Q: The target is an Sm domain-containing protein from Agaricomycetes: MDSTAHVAPEEAFEFLKSTLRLTYRITIQDGRIFLGNFACIDKQKNMILSNTYEYRANEPKGRYVGLIMIPWRWVVKAEVQSVI

The starting design is a 68-residue minibinder: NEEESLEEKLFEKLKKEGKLVEIRLETDEDGNLVIIVIRRDKKGREKIRRFVISEEKYEEFYPKLFNQ

In silico complex, binder last:
Amino acid sequence: MDSTAHVAPEEAFEFLKSTLRLTYRITIQDGRIFLGNFACIDKQKNMILSNTYEYRANEPKGRYVGLIMIPWRWVVKAEVQSVI
Amino acid sequence: NEEESLEEKLFEKLKKEGKLVEIRLETDEDGNLVIIVIRRDKKGREKIRRFVISEEKYEEFYPKLFNQ
């Protein structure tokens, strides 16, 4: 059986904070992929990315979209490099 | 040929090396934000951590999560 433990909310924010400025690859519900730098989160539960490129299915070339906000509820998955 | 950016090549390399973290985001029945962090090593073994954040805690912490 798994060892699922409840983690204090401060640990969650420390994890997110450790990934600030790192590049995230975010897949959203309609299949688009965003590659951008994690800048902050906002009151409405959006992830804010800077220097972001948008990739659509079957299109290998991305387009620059700059600063964007991605609602958390739309996120299928987010990928970031491991920080130790 | 489909060309991939340097960033895409980096992500595929990180994945092969077991250095790519996958994050899933959910909302539970109480309205809490659930962050699921998944690590997979080179051999495909998974380690999963689950963070639950109430709306009250989110409101307290989100203004402090930024990089200058």
């Amino acid at each position: 059986m798994d060892s699922t433990a409840h983690v204090a909310p401060e640990e969650a924010f420390e994890f997110l904070k450790s990934t600030l400025r790192l590049t995230y690859r975010i897949t959203i519900q309609d299949g688009r992929i965003f590659l951008g730098n994690f800048a902050c989160i906002d009151k409405q539960k959006n992830m804010i990315l800077s220097n972001t490129y948008e990739y659509r299915a079957n299109e290998p070339k991305g387009r620059y979209v700059g600063l964007i906000m991605i609602p958390w509820r739309w996120v299928v998955k987010a990928e970031v490099q491991s920080v130790i | 040929n489909e060309e991939e950016s340097l960033e895409e090549k980096l992500f595929e390399k990180l994945k092969k090396e077991g250095k790519l973290v996958e994050i899933r985001l959910e909302t539970d029945e109480d309205g809490n934000l659930v962050i699921i962090v998944i690590r997979r090593d080179k051999k495909g073994r998974e380690k999963i951590r689950r963070f639950v954040i109430s709306e009250e805690k989110y409101e307290e912490f989100y203004p402090k999560l930024f990089n200058q």

Where do they meet?

A: The structures and binding effects here are model predictions, so experiments could show something different. The binder's first helix lays Phe11 on the target's sheet, around Tyr24, Arg25 and Leu35. Binder Val21 and Ile23 form backbone hydrogen bonds with target Val80 and Ala78, and binder Leu25 meets target Trp72. The binder's third strand lies against the target's helix, while its second helix places Tyr58, Phe61, Tyr62 and Leu65 around target Phe13 and Ile41 to Lys45.

Q: Tell me if E22Y/R39S compromises binding.

A: Yes, binding is predicted to suffer. Binder Glu22 rests against target Lys77, whereas Tyr22 meets target Glu79. Binder Ser39 gives up arginine's faint contact with target Ser82. Removing a negative charge beside a lysine may be the cost. The starting design remains the running best.

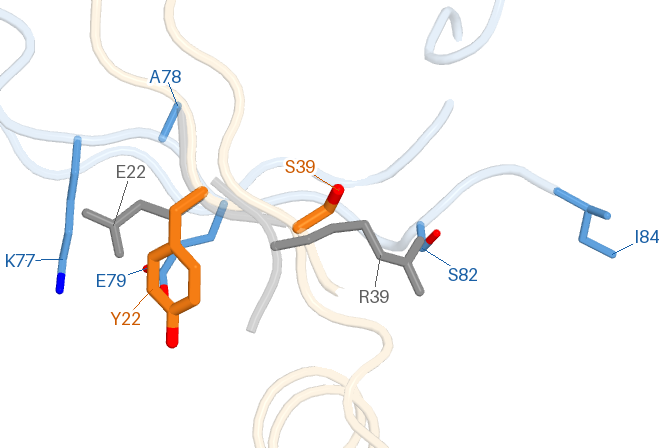
E22Y/R39S near target Lys77, Glu79 and Ser82, with old side chains gray, new ones orange and target residues blue. Each close-up shows one of several predicted models, with close polar atoms joined by dashes; the text goes by what most predictions agree on, which may be fewer bonds.

Q: Would V21W/G31Y/L65W outcompete the running best for the target?

A: No, it is predicted to lose by a wide margin. Binder Leu65 fits among target Phe13, Leu16, Leu20, Phe38 and Ile41, but Trp65 keeps only Phe13. Binder Trp21 adds contact with target Phe15, and binder Tyr31 finds no steady partner. Uncovering the hydrophobic patch plausibly outweighs the gain.

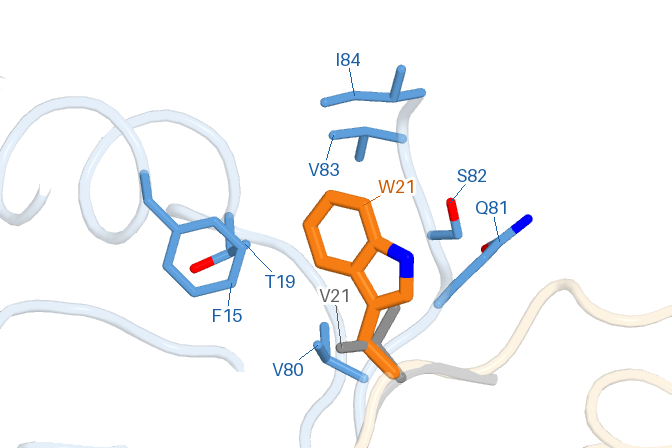
V21W beside target Phe15, Val80 and Ser82.

Q: Is binding worse or better with F61L/Y62W/L65Y?

A: Better, the predictions say. Binder Leu61 keeps target Glu10 and Phe13 and adds Pro9. Binder Trp62 newly reaches target Phe13 and hydrogen-bonds to the Ile41 backbone. Binder Tyr65 leaves most of the hydrophobic patch to sit on target Phe13 and Glu14, but binder Phe66 gains target Phe13 and Leu16. That compensation may be why a large residue at 65 is tolerated here. All three replacements carry forward in the new running best.

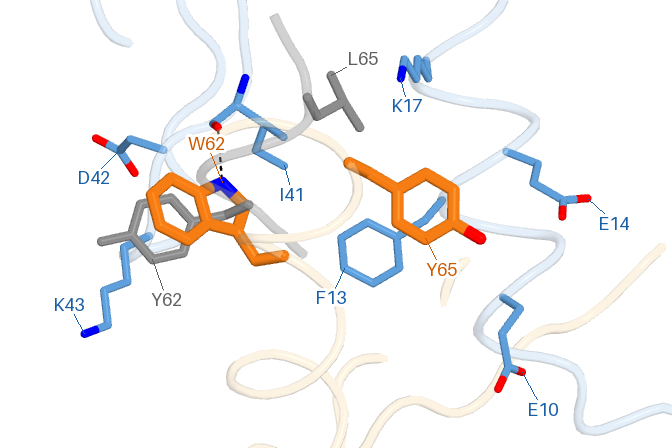
Y62W/L65Y around target Phe13, Glu14 and Ile41.

Q: I'm thinking about R39K/R49D/F66Y. Worth it?

A: Probably not; binding is predicted to fall sharply. Binder Tyr66 loses phenylalanine's contacts with target Leu16, Lys17, Leu20 and Phe38, perhaps because a hydroxyl is costly to bury there. Binder Asp49 touches target Val7 but forfeits arginine's salt bridge with target Glu11. Binder Lys39 loses only glancing contacts.

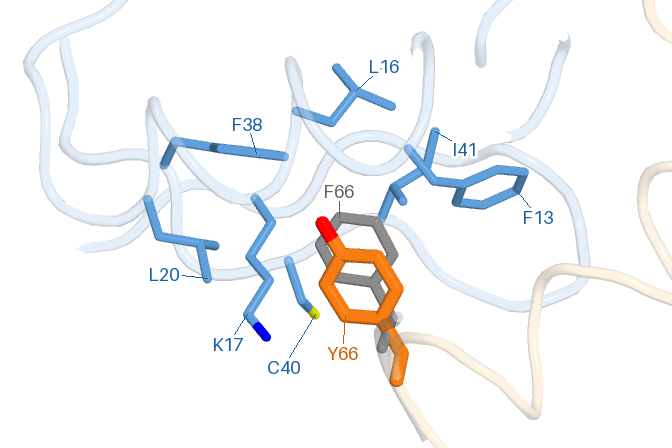
F66Y among target Phe13, Leu16, Phe38 and Ile41.

Q: Judge V37F/Y58L/W62Y: does binding drop?

A: Yes, predicted binding drops. Binder Leu58 loses target Lys43 and, lacking a hydroxyl, the hydrogen bond to the Asp42 backbone. Binder Tyr62 bonds to that stretch of backbone but no longer reaches target Phe13. Binder Phe37 adds target Ala12, while binder Ile23 slips off target Phe15 and Tyr24. The new contacts apparently cannot repay the lost packing.

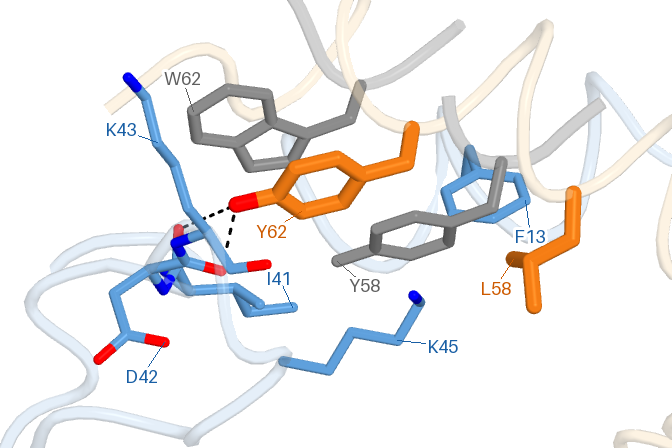
Y58L/W62Y beside target Phe13, Asp42 and Lys43.

Q: Is binding lost with L20F/E26Q/Y65V?

A: Yes, modelled binding declines steeply. Binder Phe20 loses leucine's contact with target Glu79, and binder Val65 keeps target Phe13 but trades Glu14 for Lys17. Binder position 26 only grazes target Trp72 either way. Valine is small and poorly suited to helices, which may contribute.

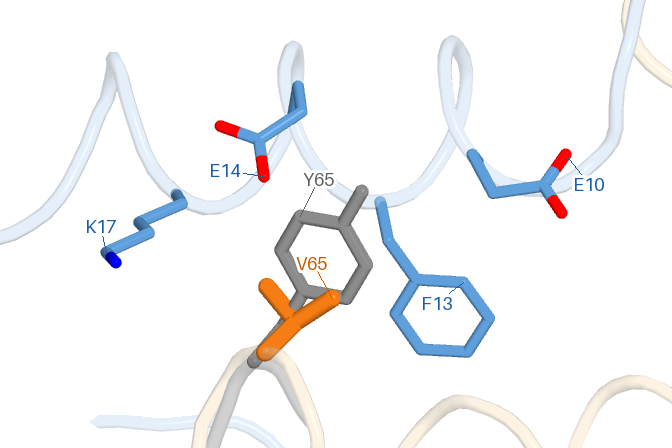
Y65V near target Phe13, Glu14 and Lys17.

Q: Tell me if E7K/F51Y compromises binding.

A: No, predicted binding is intact, and about the same. Binder Lys7 keeps target Leu35, adding Thr23 and a hydrogen bond to the Asn51 backbone. Binder Tyr51 keeps target Glu11 and Ala12 and adds Val7. The extra contacts bring no clear advantage, so the running best stays.

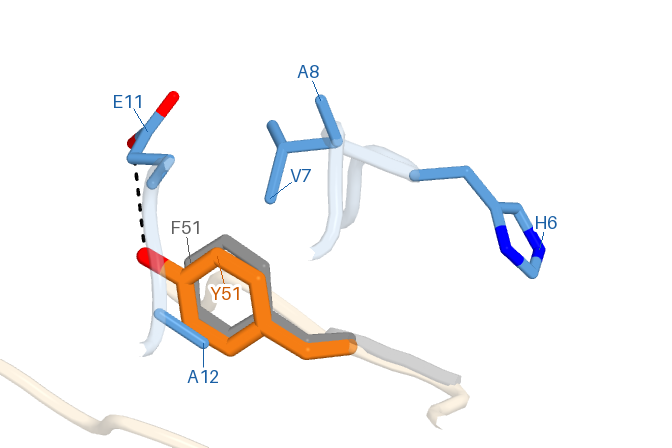
F51Y beside target Val7, Glu11 and Ala12.

Q: Would F11Y/L20I/I23Y outcompete the running best?

A: No, it would be expected to lose badly. Binder Tyr11 gives up target Tyr24 but hydrogen-bonds to the backbone of target Glu79 and Val80. Binder Ile20 adds target Val80, and binder Tyr23 adds a hydrogen bond to target Tyr24. These contacts don't explain the fall, though placing hydroxyls at formerly nonpolar positions may carry a cost.

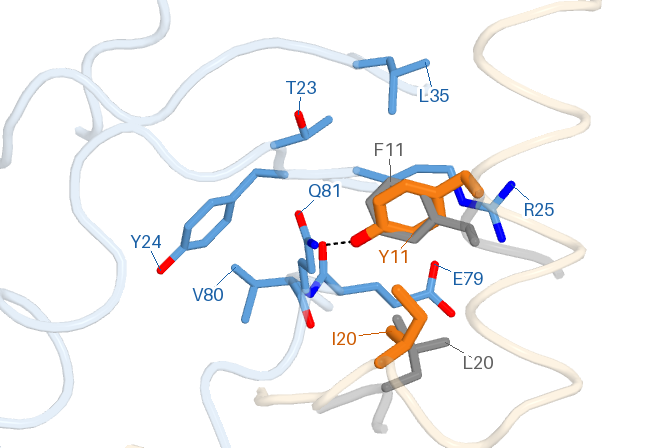
F11Y/L20I near target Tyr24, Glu79 and Val80.

Q: Is binding worse or better with L14N/E55A/Y58P?

A: Far worse, by prediction. In the running best, binder Leu14 touches target Gln81, binder Glu55 forms a salt bridge with target Lys45, and binder Tyr58 meets target Phe13, Lys43 and Lys45. The mutant cannot be placed reliably, so its contacts are unknown. Proline may disrupt the second helix, and alanine cannot form the salt bridge.

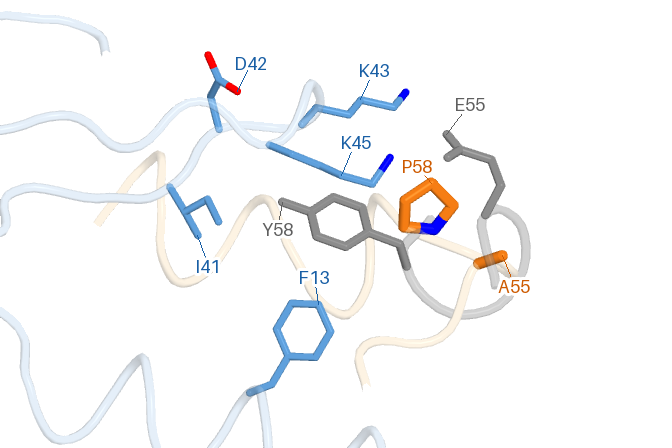
E55A/Y58P laid onto the earlier design's pose, near target Phe13, Asp42 and Lys45.

Q: How about R49D/Y58L/W62Y? Worth it?

A: Probably not; a large fall in binding is predicted. Binder Asp49 loses the salt bridge to target Glu11, and binder Leu58, Tyr62 and Tyr65 all come away from target Phe13. Both mutants containing R49D fare very poorly, suggesting that the positive charge matters, although neither isolates it.

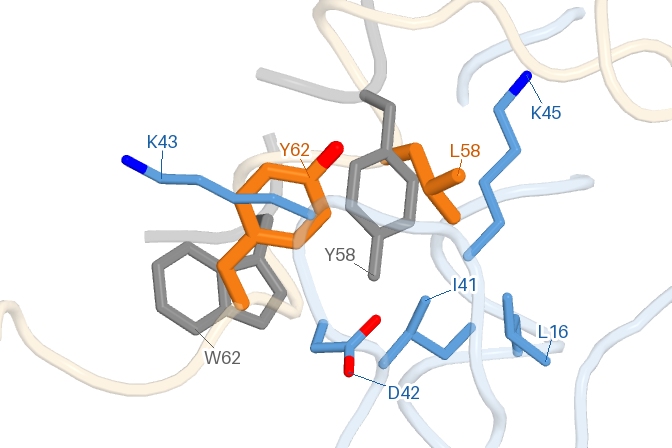
Y58L/W62Y near target Ile41, Asp42 and Lys45, with the old binder laid onto the new pose.

Q: Judge E7W/V21F/F51L: does binding drop?

A: Yes, computed binding drops. Binder Trp7 and Phe21 keep their predecessors' partners, and binder Leu51 adds target Phe15. However, binder Phe11, Leu14 and Leu20 lose target Tyr24, Gln81 and Glu79, respectively. The added bulk may nudge these neighbours off the target's sheet.

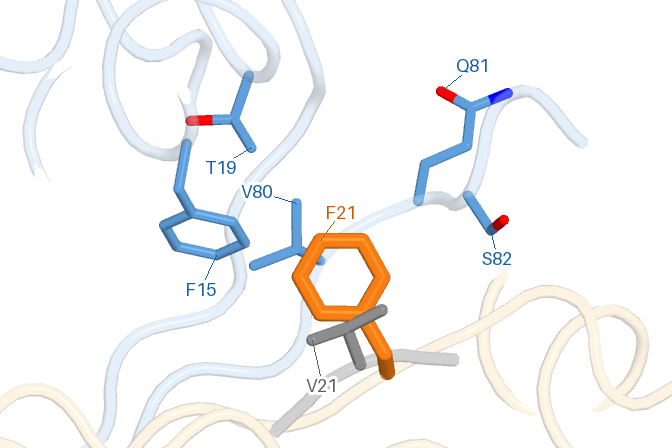
V21F beside target Phe15, Val80 and Ser82.

Q: Is binding lost with F11D/F51D/W62Y?

A: Yes, it is predicted to decline greatly. Binder Phe11 spans target Thr23, Tyr24, Arg25, Leu35 and Glu79, whereas Asp11 merely brushes Arg25. Binder Asp51 keeps target Ala12 but loses Glu11, which may repel it, and binder Tyr62 loses target Phe13. Short, charged side chains probably cannot substitute for broad nonpolar rings.

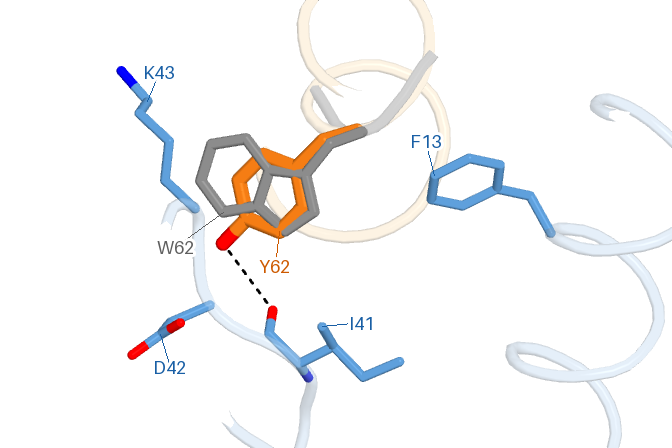
W62Y near target Phe13, Ile41 and Lys43.

Q: Tell me if E8M/F66P compromises binding.

A: Yes, weaker binding is predicted. Binder Met8 settles against target Arg25, Ile33, Leu35 and Tyr55, a surface that glutamate hardly reaches. But binder Pro66 has no lasting contact with the target, leaving the hydrophobic patch that phenylalanine fills. That loss seems to outweigh any gain.

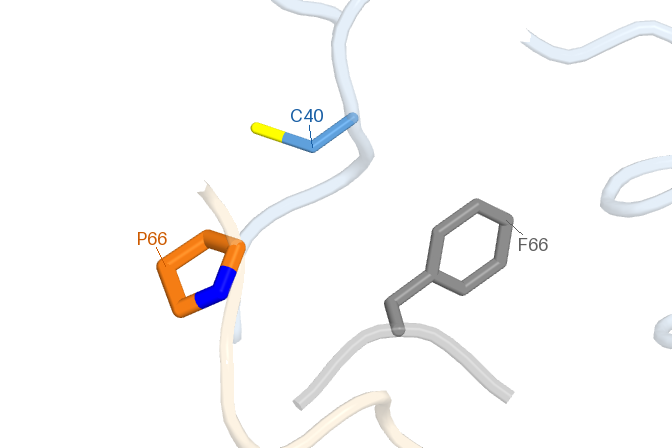
F66P near target Cys40, with the old binder laid onto the new pose.

Q: Would F11Y/Y65L outcompete the running best?

A: No, the predictions put it far behind. Binder Tyr11 loses target Thr23 and Tyr24. Binder Leu65 trades target Glu14 for Lys17 without regaining its original hydrophobic site, and binder Trp62 and Phe66 both lose target Phe13. Restoring a starting residue need not restore its contacts once its neighbours have changed, though either replacement could be responsible.

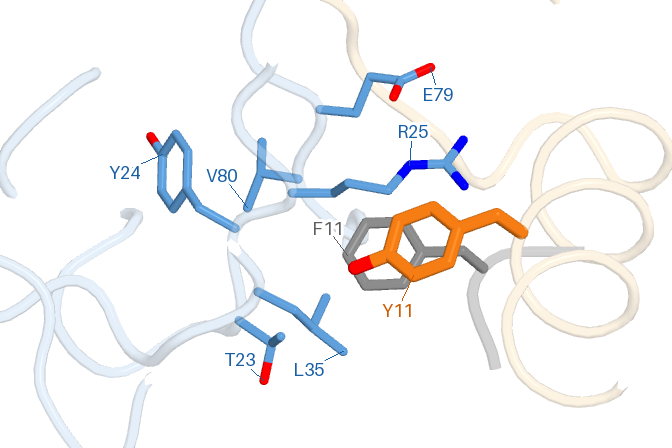
F11Y among target Thr23, Tyr24, Arg25 and Leu35.

Q: Is binding worse or better with E8M/L25F?

A: Better, as modelled. Binder Met8 again covers target Arg25, Ile33, Leu35 and Tyr55, this time with binder Phe66 in place. Binder Phe25 keeps leucine's contacts with target Trp72 and Val75 and extends to Met47. Both plausibly bury more nonpolar surface, though their shares can't be separated. The pair carries forward in the new running best.

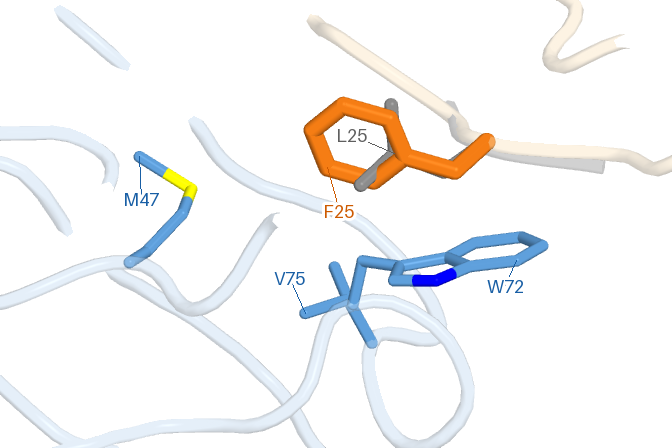
L25F beside target Met47, Trp72 and Val75.

Q: I'm thinking about E12K/K19P/I53L. Worth it?

A: Probably not; binding is predicted to weaken greatly. Binder Lys12 loses glutamate's salt bridge with target Arg25. Binder Pro19, which has no backbone NH, loses the backbone hydrogen bond with target Ser82. Binder Leu53 keeps isoleucine's contacts with target Pro9 and Phe13, so the other two replacements are likelier causes.

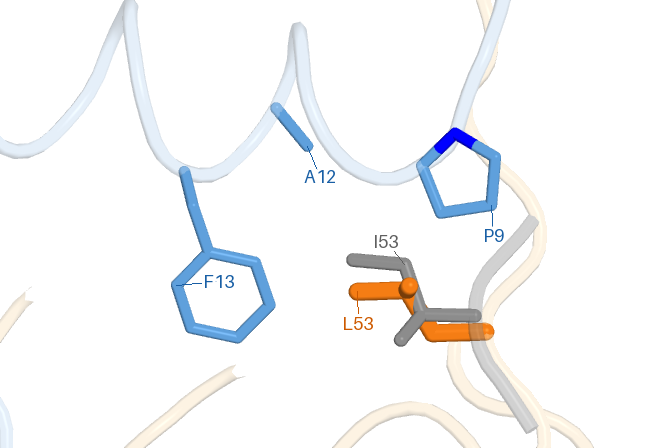
I53L near target Pro9, Ala12 and Phe13.

Q: Which design is best overall?

A: The predictions favor the one carrying E8M/L25F/F61L/Y62W/L65Y: NEEESLEMKLFEKLKKEGKLVEIRFETDEDGNLVIIVIRRDKKGREKIRRFVISEEKYEELWPKYFNQ

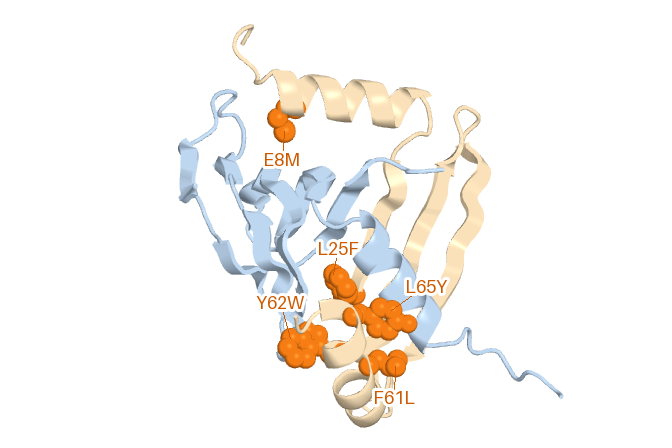
The final complex, with the target pale blue, the binder pale orange and side chains that differ from the start as orange spheres.

Q: What does this target want from a binder?

A: The predictions favor nonpolar packing on both sides of a paired strand. In the binder's second helix, that means aromatic Tyr58, Trp62 and Tyr65, with Leu61, around target Phe13, and Phe66 in the patch lined by target Leu16, Leu20 and Phe38. In the first helix, it means flexible Met8 and the plain ring of Phe11 over target Arg25 and Leu35. Binder Lys19, Val21 and Ile23 supply the backbone pairing, and binder Phe25 fills the space beside target Met47 and Trp72. The favored charges are binder Glu12, Arg49 and Glu55, opposite target Arg25, Glu11 and Lys45.

The mutants predicted to bind worse suggest avoiding proline at binder positions 19, 58 and 66, hydroxyls at 11 and 66, aspartate at 11 and 51, large rings at 21 and 23, and reversed charges at the salt bridges. Because every mutant combines replacements, each of these preferences remains an inference.